# A Minibinder at the Tryptophan Site of a Thermus Acetyltransferase

A tryptophan in a short helix near the N-terminus marks the binding site on this GNAT family acetyltransferase from Thermus. Around it lie a proline- and leucine-rich segment and a second stretch bearing a glutamate and an arginine. Every structure and outcome described here came from computation, not from laboratory measurement.

Target sequence: MIRPLLPGGWETARALLQEANLPLEGLEAARLFLLEEEGHPLGLVGYEGYPPFALLRSLVVAKEFRGRGLGLRLLRFAINEVKSRGFKEAYALSQTISELLVREGFAEVPRQMAPPPLLASQEFQGACPASARLFRMVFEDET

Starting binder, 69 residues: NRSRRRGRLVLAEFAGGEPFEADVEEMKAIIEAAESMPDLKERVKRRYPQLSADEVERLLNAVEKYLRQ

The predicted pose of the binder on its target:
């Protein structure tokens, strides 16, 4: 079950991110979702809203549960979530999940194509390495 | 639609010693509408202005426990 992160899950979310060496900076700007099965936290995903753009972040699977397609499940959930909220484009900075992003419909774009509102995010301000590649997914035309 | 199985959450552990009751479906709607953790807490505080910041978190923890059953 993937559910919105509530206060009781905050320490679990931090532990998942720390295990994966993912940034904690700027999490307060994100809407986060926890994947949990039978009381066990299996993964996390989130996004920051900069309408009409969303920045996906914090995609992580607990170390002992990797290799079971849970990352794909979390990514698909986040894509569907930002679509349902009315965002027009989704972006992600990635070094390690680039192939997964492309398979799900993202295309790599030059970092210079990042919409200016995203540049205020902690991900762009330095939480992600400068070498992280930028990916974009444009949702169907909804003028 | 008014279901007889609609959840009611009674919290006897709040400061002040009196039971506090929340509608689980209403809390689910608040959780769904929120854009971040601070926004979630603010929305709960708007609905229940008598709750302290600690009581807002305890309410959300109780709702989470209920939803995980």
């Amino acid at each position: 079950m993937i559910r919105p992160l509530l206060p009781g899950g905050w320490e679990t979310a931090r532990a998942l991110l720390q295990e994966a060496n993912l940034p904690l900076e700027g999490l307060e700007a994100a809407r986060l979702f926890l994947l949990e099965e039978e009381g066990h936290p299996l993964g996390l995903v989130g996004y920051e809203g900069y309408p009409p753009f969303a920045l996906l972040r914090s995609l992580v699977v607990a170390k002992e549960f990797r290799g079971r397609g849970l990352g794909l499940r979390l990514l698909r959930f986040a894509i569907n979530e930002v679509k349902s909220r009315g965002f027009k484009e989704a972006y992600a900075l990635s070094q390690t999940i680039s192939e997964l992003l492309v398979r799900e419909g993202f295309a790599e774009v030059p970092r210079q194509m990042a919409p200016p509102p995203l540049l205020a995010s902690q991900e762009f301000q330095g939480a992600c390495p400068a070498s992280a590649r930028l990916f974009r997914m444009v949702f169907e035309d909804e003028t | 639609n008014r279901s007889r199985r609609r959840g009611r959450l009674v919290l006897a552990e709040f400061a002040g010693g009196e039971p506090f009751e929340a509608d689980v479906e209403e809390m689910k709607a608040i959780i769904e509408a929120a854009e971040s953790m601070p926004d979630l807490k603010e929305r709960v505080k708007r609905r229940y202005p008598q709750l302290s910041a600690d009581e807002v978190e305890r309410l959300l923890n109780a709702v989470e426990k209920y939803l995980r059953q």

In the starting model, binder I31, M37, E57, L60 and E64 covered the target segment from P4 to P7. Binder E32 formed a salt bridge with target R31, and binder R68 formed one with target E36.

## 1. P38→K

Introduced into the starting design, P38→K produced a predicted gain in binding. At the start of binder helix 3, proline had packed on target E28. Lysine kept that contact and added a backbone-to-backbone hydrogen bond, probably because it has the amide hydrogen that proline lacks. Binder M37 also bonded to the E28 backbone, and binder S36 settled against target A29 and A30. The variant became the current lead.

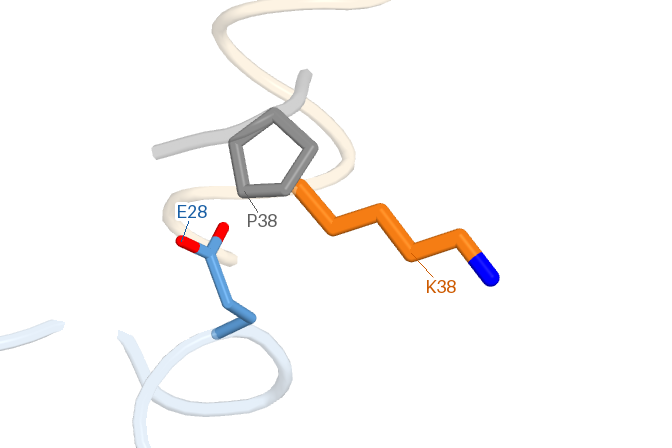
P38→K beside target E28, with the old side chain gray, the new one orange and target residues blue. Dashes in these pictures mark polar contacts in a single prediction; some don't hold up in repeat predictions, and the text doesn't count them.

## 2. L40→F

Our calculations indicated that L40→F strongly disfavored complex formation. The leucine, in binder helix 3, had only grazed target L6, yet phenylalanine left no reliable docking arrangement. So slight a contact does not explain this; the leucine may support the binder's own helix packing.

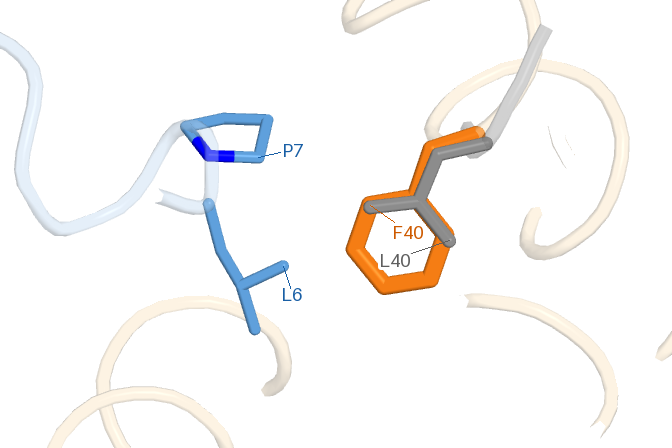
L40→F with target L6 and P7.

## 3. S36→D/N61→R

With S36→D/N61→R, the binder was predicted to bind far more loosely. Aspartate kept the loop serine's contacts with target A29 and A30. In binder helix 4, arginine lay against target P7 and G8 but lost the asparagine's hydrogen bond to the G8 backbone. Binder E64 took up bonding to G8, while binder K38 stopped packing on target E28. This trial alone could not apportion the loss.

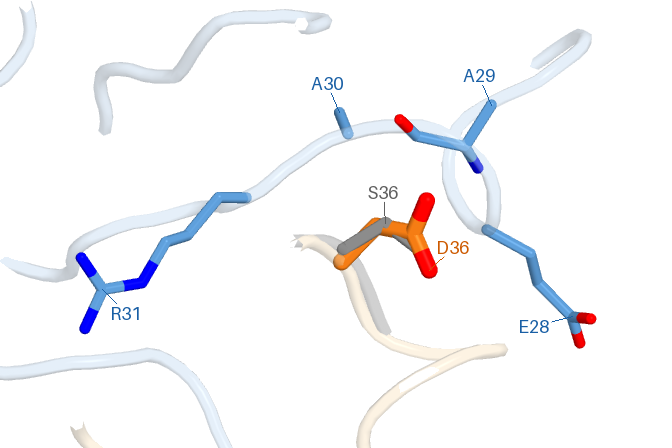
S36→D, one of the paired mutations, with target E28, A29, A30 and R31.

## 4. M37→Q

With M37→Q, modelled binding improved. Methionine, in binder helix 3, had packed on target L6, P7, W10 and E28. Glutamine packed on target E28 and L32 and hydrogen-bonded to the L5 backbone, while preserving the main-chain bonds to E28 and A30. Binder S36 gained a bond to the E28 backbone, although binder I31 lost one to target R31.

A polar amide thus seemed to suit this partly greasy site because it could reach a backbone partner. The mutation joined the current lead.

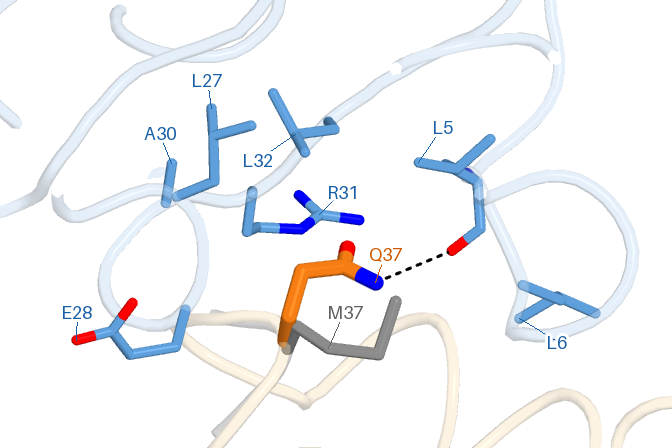
M37→Q among target L5, L6, L27, E28, A30, R31 and L32.

## 5. E64→Y

E64→Y yielded a much looser binder in the prediction. Glutamate, in binder helix 4, had rested on target L6; tyrosine touched G8 and G9 as well. The broader contact brought no benefit, perhaps because the ring fitted poorly or the negative charge mattered.

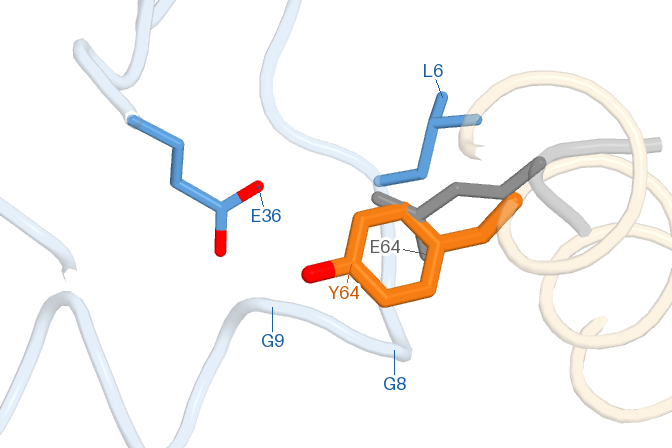
E64→Y with target L6, G8, G9 and E36.

## 6. E64→N

Introduced into the current lead, E64→N produced a computed loss in binding. Asparagine still packed on target L6, but the salt bridge between binder E32 and target R31 disappeared. Since both a larger and a smaller neutral residue had fared worse, glutamate's particular length or charge appeared useful.

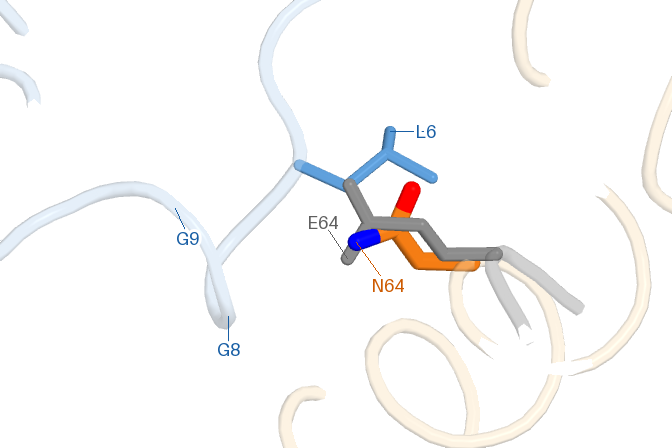
E64→N near target L6, G8 and G9.

## 7. Q37→Y

The calculations indicated that Q37→Y strongly disfavored the complex. Tyrosine kept the main-chain bonds and packed on target L6, P7, W10 and E28, as methionine had. However, the bond to target L5 was lost, as was that from binder S36 to target E28.

New links from binder A33 to target R85 and from binder K41 to target E28 did not compensate. The rigid ring probably fitted less well than a flexible, unbranched side chain.

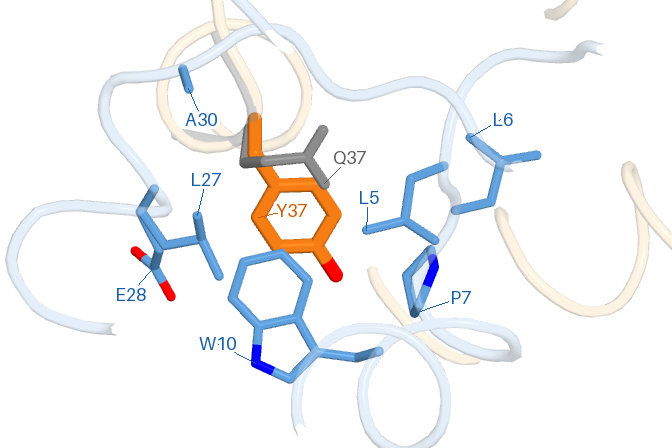
Q37→Y among target L5, L6, P7, W10, L27, E28 and A30.

## 8. R68→N

With R68→N, the binder was expected to bind about as before. Arginine, at the end of binder helix 4, had formed a salt bridge with target E36 while lying near the like-charged target R3. Asparagine merely brushed target M1 and R3. Losing an attraction and a repulsion together may have balanced out, and the current lead kept arginine.

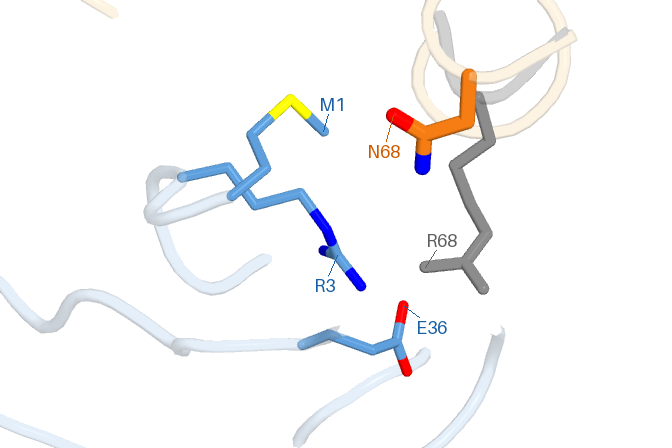
R68→N with target M1, R3 and E36.

## 9. A34→L

With A34→L, predicted binding was severely compromised. The alanine, in the loop between binder helices 2 and 3, had hydrogen-bonded through its backbone to target R85. With leucine, no dependable complex emerged. Leucine has the same backbone groups, so its bulk presumably crowded the loop or altered its shape.

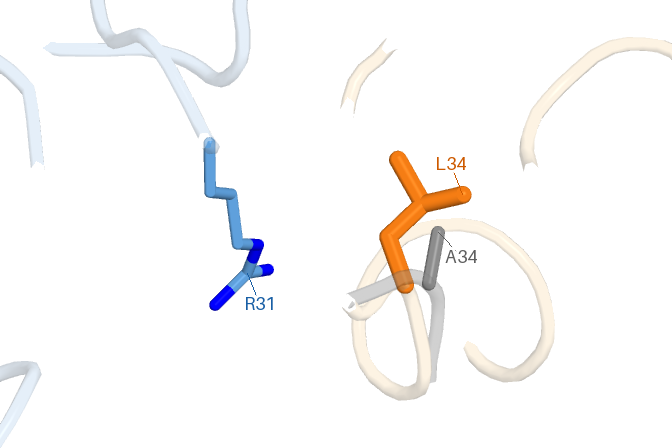
A34→L beside target R31.

## 10. A15→E/E64→Y

A15→E/E64→Y yielded a looser binder in the model. Binder loop position 15 made no steady target contact as either residue. The tyrosine kept glutamate's contact with target L6, touched G8 and hydrogen-bonded to target E36. That bond may have helped to make the loss milder than with E64→Y alone, but the pair still trailed the current lead.

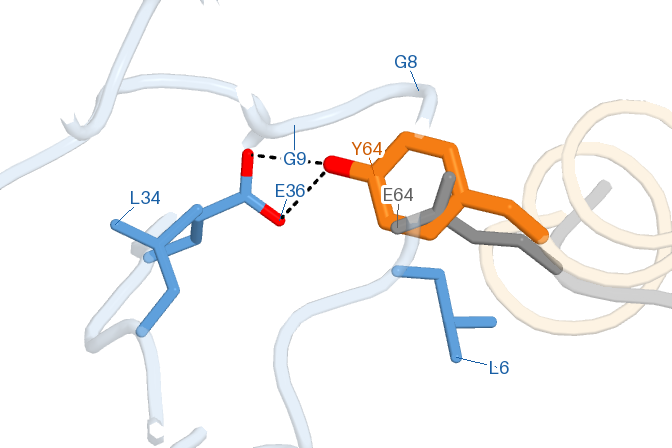
E64→Y, from the pair with A15→E, near target L6, G8, G9, L34 and E36.

## 11. L40→E

Introduced into the current lead, L40→E produced a large predicted loss in binding. Leucine's faint contact with target L6 gave way to a complex that could not be placed with confidence. Both a charged and an aromatic replacement had now done this, consistent with a structural need for leucine's size and hydrophobicity.

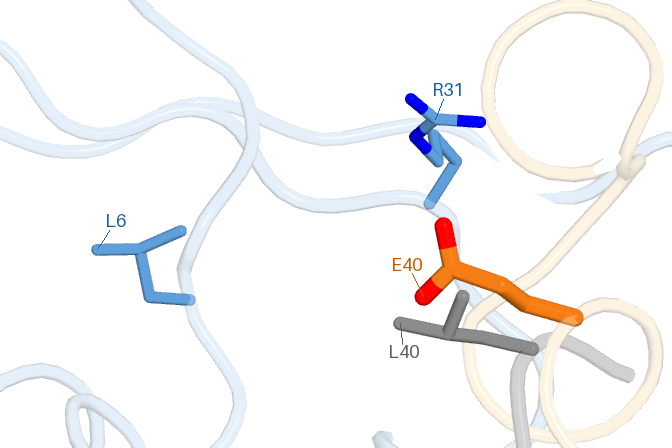
L40→E with target L6 and R31.

## 12. E35→I

Our calculations indicated that E35→I disfavored complex formation. This binder loop glutamate had lightly touched target A29, R31 and R85; isoleucine did likewise and also brushed A30. Binder I31 and Q37 gained backbone-mediated bonds to target R31 and L32, respectively, so the contacts offered no clear explanation. An acid may simply be better suited to the neighborhood of these arginines.

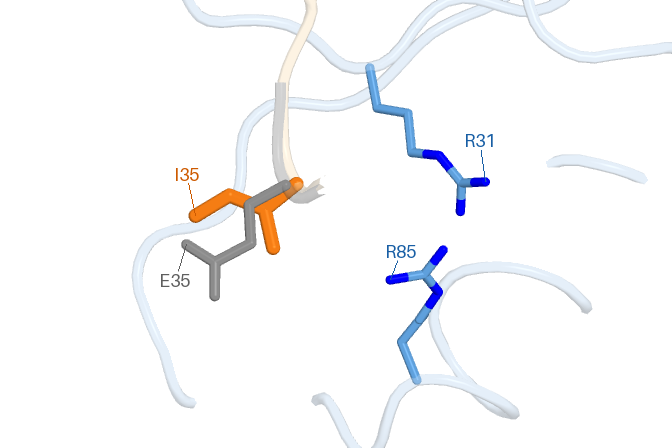
E35→I near target R31 and R85.

## 13. I31→E/S36→I

With I31→E/S36→I, the binder was predicted to bind far more loosely, and its position became uncertain. Isoleucine in binder helix 2 had packed on target P4 and L6, while the serine had bonded to the target E28 backbone and rested on A29 and A30. The pair put a charge against a nonpolar patch and removed a hydrogen-bonding hydroxyl. Either change could have been responsible.

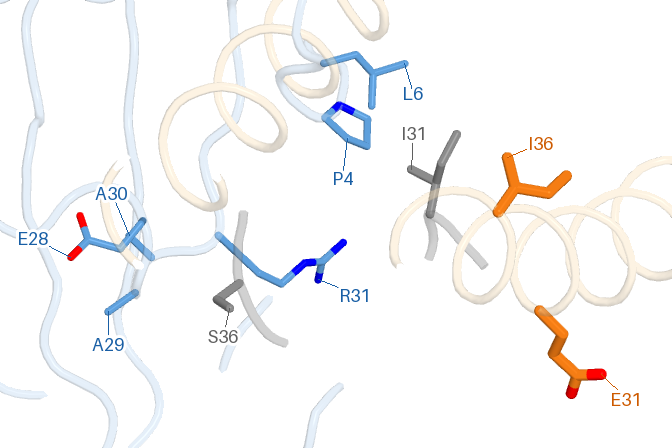
I31→E/S36→I laid onto the earlier design's pose, with target P4, L6, E28, A29, A30 and R31.

## 14. R4→S/E64→Y

With R4→S/E64→Y, computed binding was badly compromised. Position 4, in binder helix 1, had no lasting target contact before or after. Tyrosine packed only on target L6, as glutamate had. The result resembled that of E64→Y alone, which made the tyrosine a sufficient explanation.

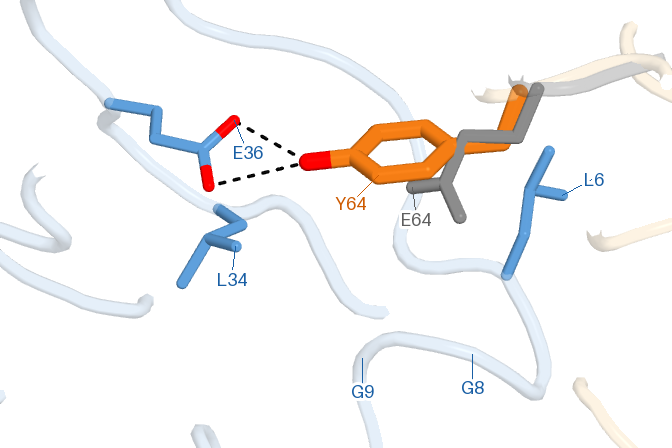
E64→Y, from the pair with R4→S, near target L6, G8, G9, L34 and E36.

## 15. Q37→N

Q37→N yielded a far weaker predicted binder, with no credible docked structure. Asparagine retains glutamine's amide but is shorter by one methylene. It probably could neither reach the target L5 backbone nor fill the space by target E28 and L32. Methionine had been tolerated without an amide, so length appeared essential here.

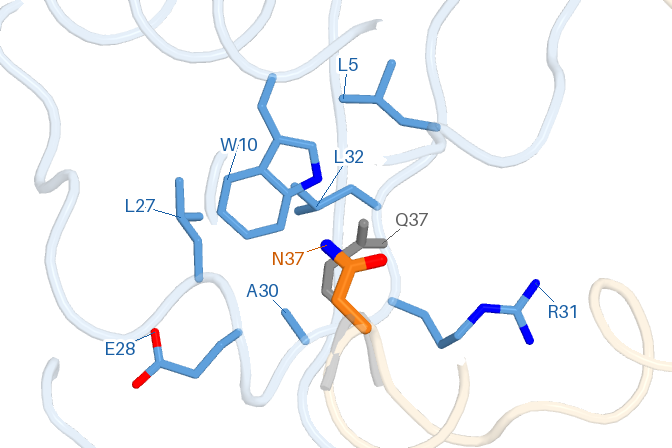
Q37→N among target L5, W10, L27, E28, A30, R31 and L32.

## 16. A34→L/L40→R

Introduced together, A34→L/L40→R produced a large loss in modelled binding. No reliable pose remained to preserve the backbone bond from binder position 34 to target R85, or the light touch of position 40 on target L6. Because A34→L alone had done the same, the effect of the arginine could not be read.

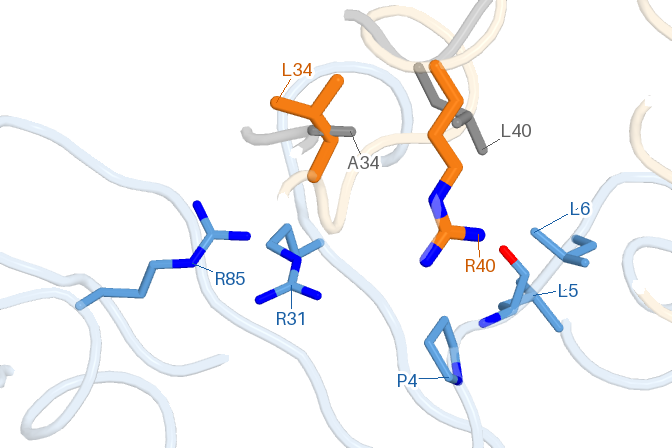
A34→L/L40→R laid onto the earlier design's pose, with target P4, L5, L6, R31 and R85.

## 17. I31→K/E57→T

The calculations indicated that I31→K/E57→T strongly disfavored the complex, leaving its geometry undefined. Binder I31 had covered target P4 and L6, and E57, in binder helix 4, had packed on target P7. A charge at position 31 again accompanied a collapse, suggesting a need for hydrophobic cover, although the shorter threonine could also have contributed.

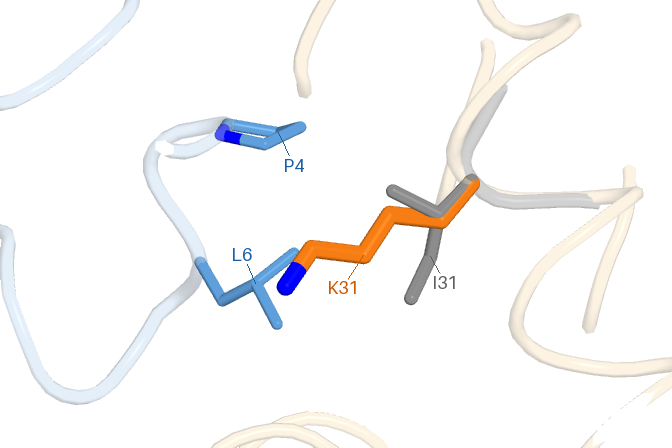
I31→K, from the pair with E57→T, laid onto the earlier design's pose beside target P4 and L6.

## 18. K41→L/R68→K

With K41→L/R68→K, the binder was predicted to bind more tightly. Lysine 41, in binder helix 3, had only skimmed target P7, whereas leucine packed on target W10, a natural partner for a nonpolar side chain. Lysine at position 68 kept the salt bridge to target E36 without arginine's close approach to target R3. Binder E57 also gained packing on W10, and binder Q37 on target L5.

Both mutations were chemically plausible contributors, and neither was tested alone. They entered the current lead together.

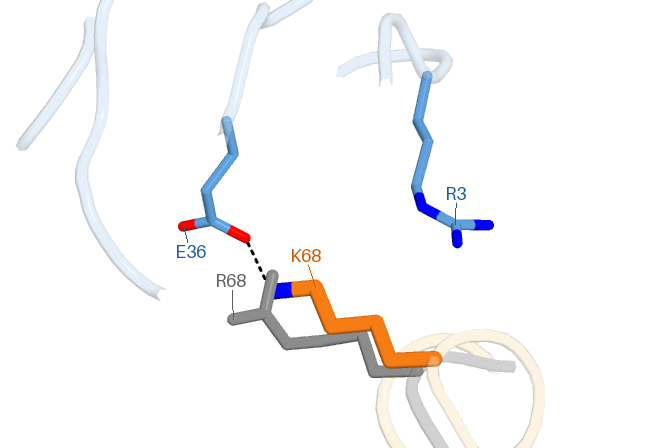
R68→K, from the pair with K41→L, with target R3 and E36.

## 19. S36→D

With S36→D, predicted binding was essentially untouched. Aspartate preserved the packing on target A29 and A30 but lost serine's bond to the target E28 backbone, which was apparently dispensable. This pointed to N61→R as the likelier cause of the loss in trial 3, although the surrounding design had since changed. The current lead kept serine.

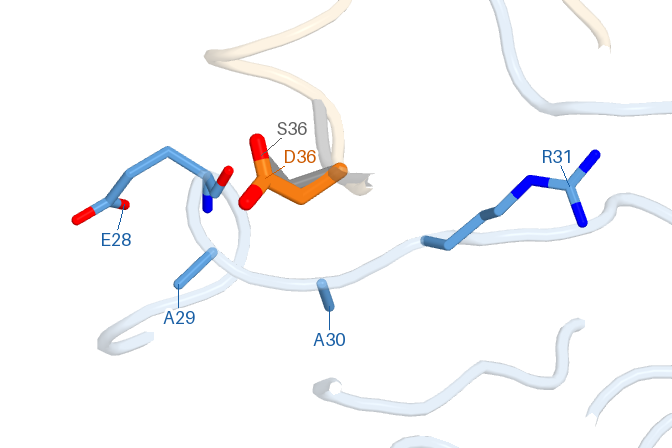
S36→D with target E28, A29, A30 and R31.

## The resulting complex

The best design was that of trial 18, carrying M37→Q/P38→K/K41→L/R68→K. Its predicted binding was far better than that of the starting design, and its interface was modelled with confidence.

Final sequence: NRSRRRGRLVLAEFAGGEPFEADVEEMKAIIEAAESQKDLLERVKRRYPQLSADEVERLLNAVEKYLKQ

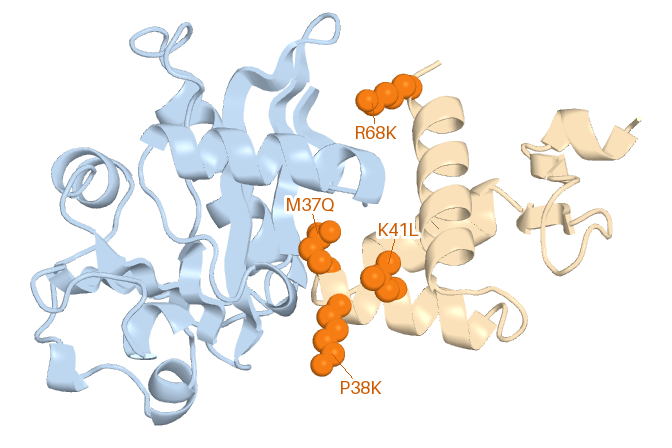
The whole final complex, with the target pale blue, the binder pale orange and side chains that differ from the start as orange spheres.

## What the target asks of a binder

The predictions favored backbone recognition at the start of binder helix 3. Position 37 was best served by glutamine, long enough to reach the target L5 backbone, and position 38 by lysine, whose main chain could bond to target E28. In the preceding loop, they favored a small alanine at 34 and glutamate at 35, with serine or aspartate at 36.

Nonpolar cover came from binder I31 on target P4 and L6, binder L60 on target P7, and binder L41 on target W10. Binder E57 and E64 added packing, N61 bonded to the target G8 backbone, and E32 and K68 paired with target R31 and E36. Several of these residues were never varied alone, so their individual importance remained uncertain.

The predictions argued against bulk at 34, a shorter or aromatic residue at 37, replacing L40, and tyrosine or asparagine at 64. More tentatively, they disfavored charge at 31 and arginine at 61. Throughout, fit appeared to matter more than the sheer extent of contact.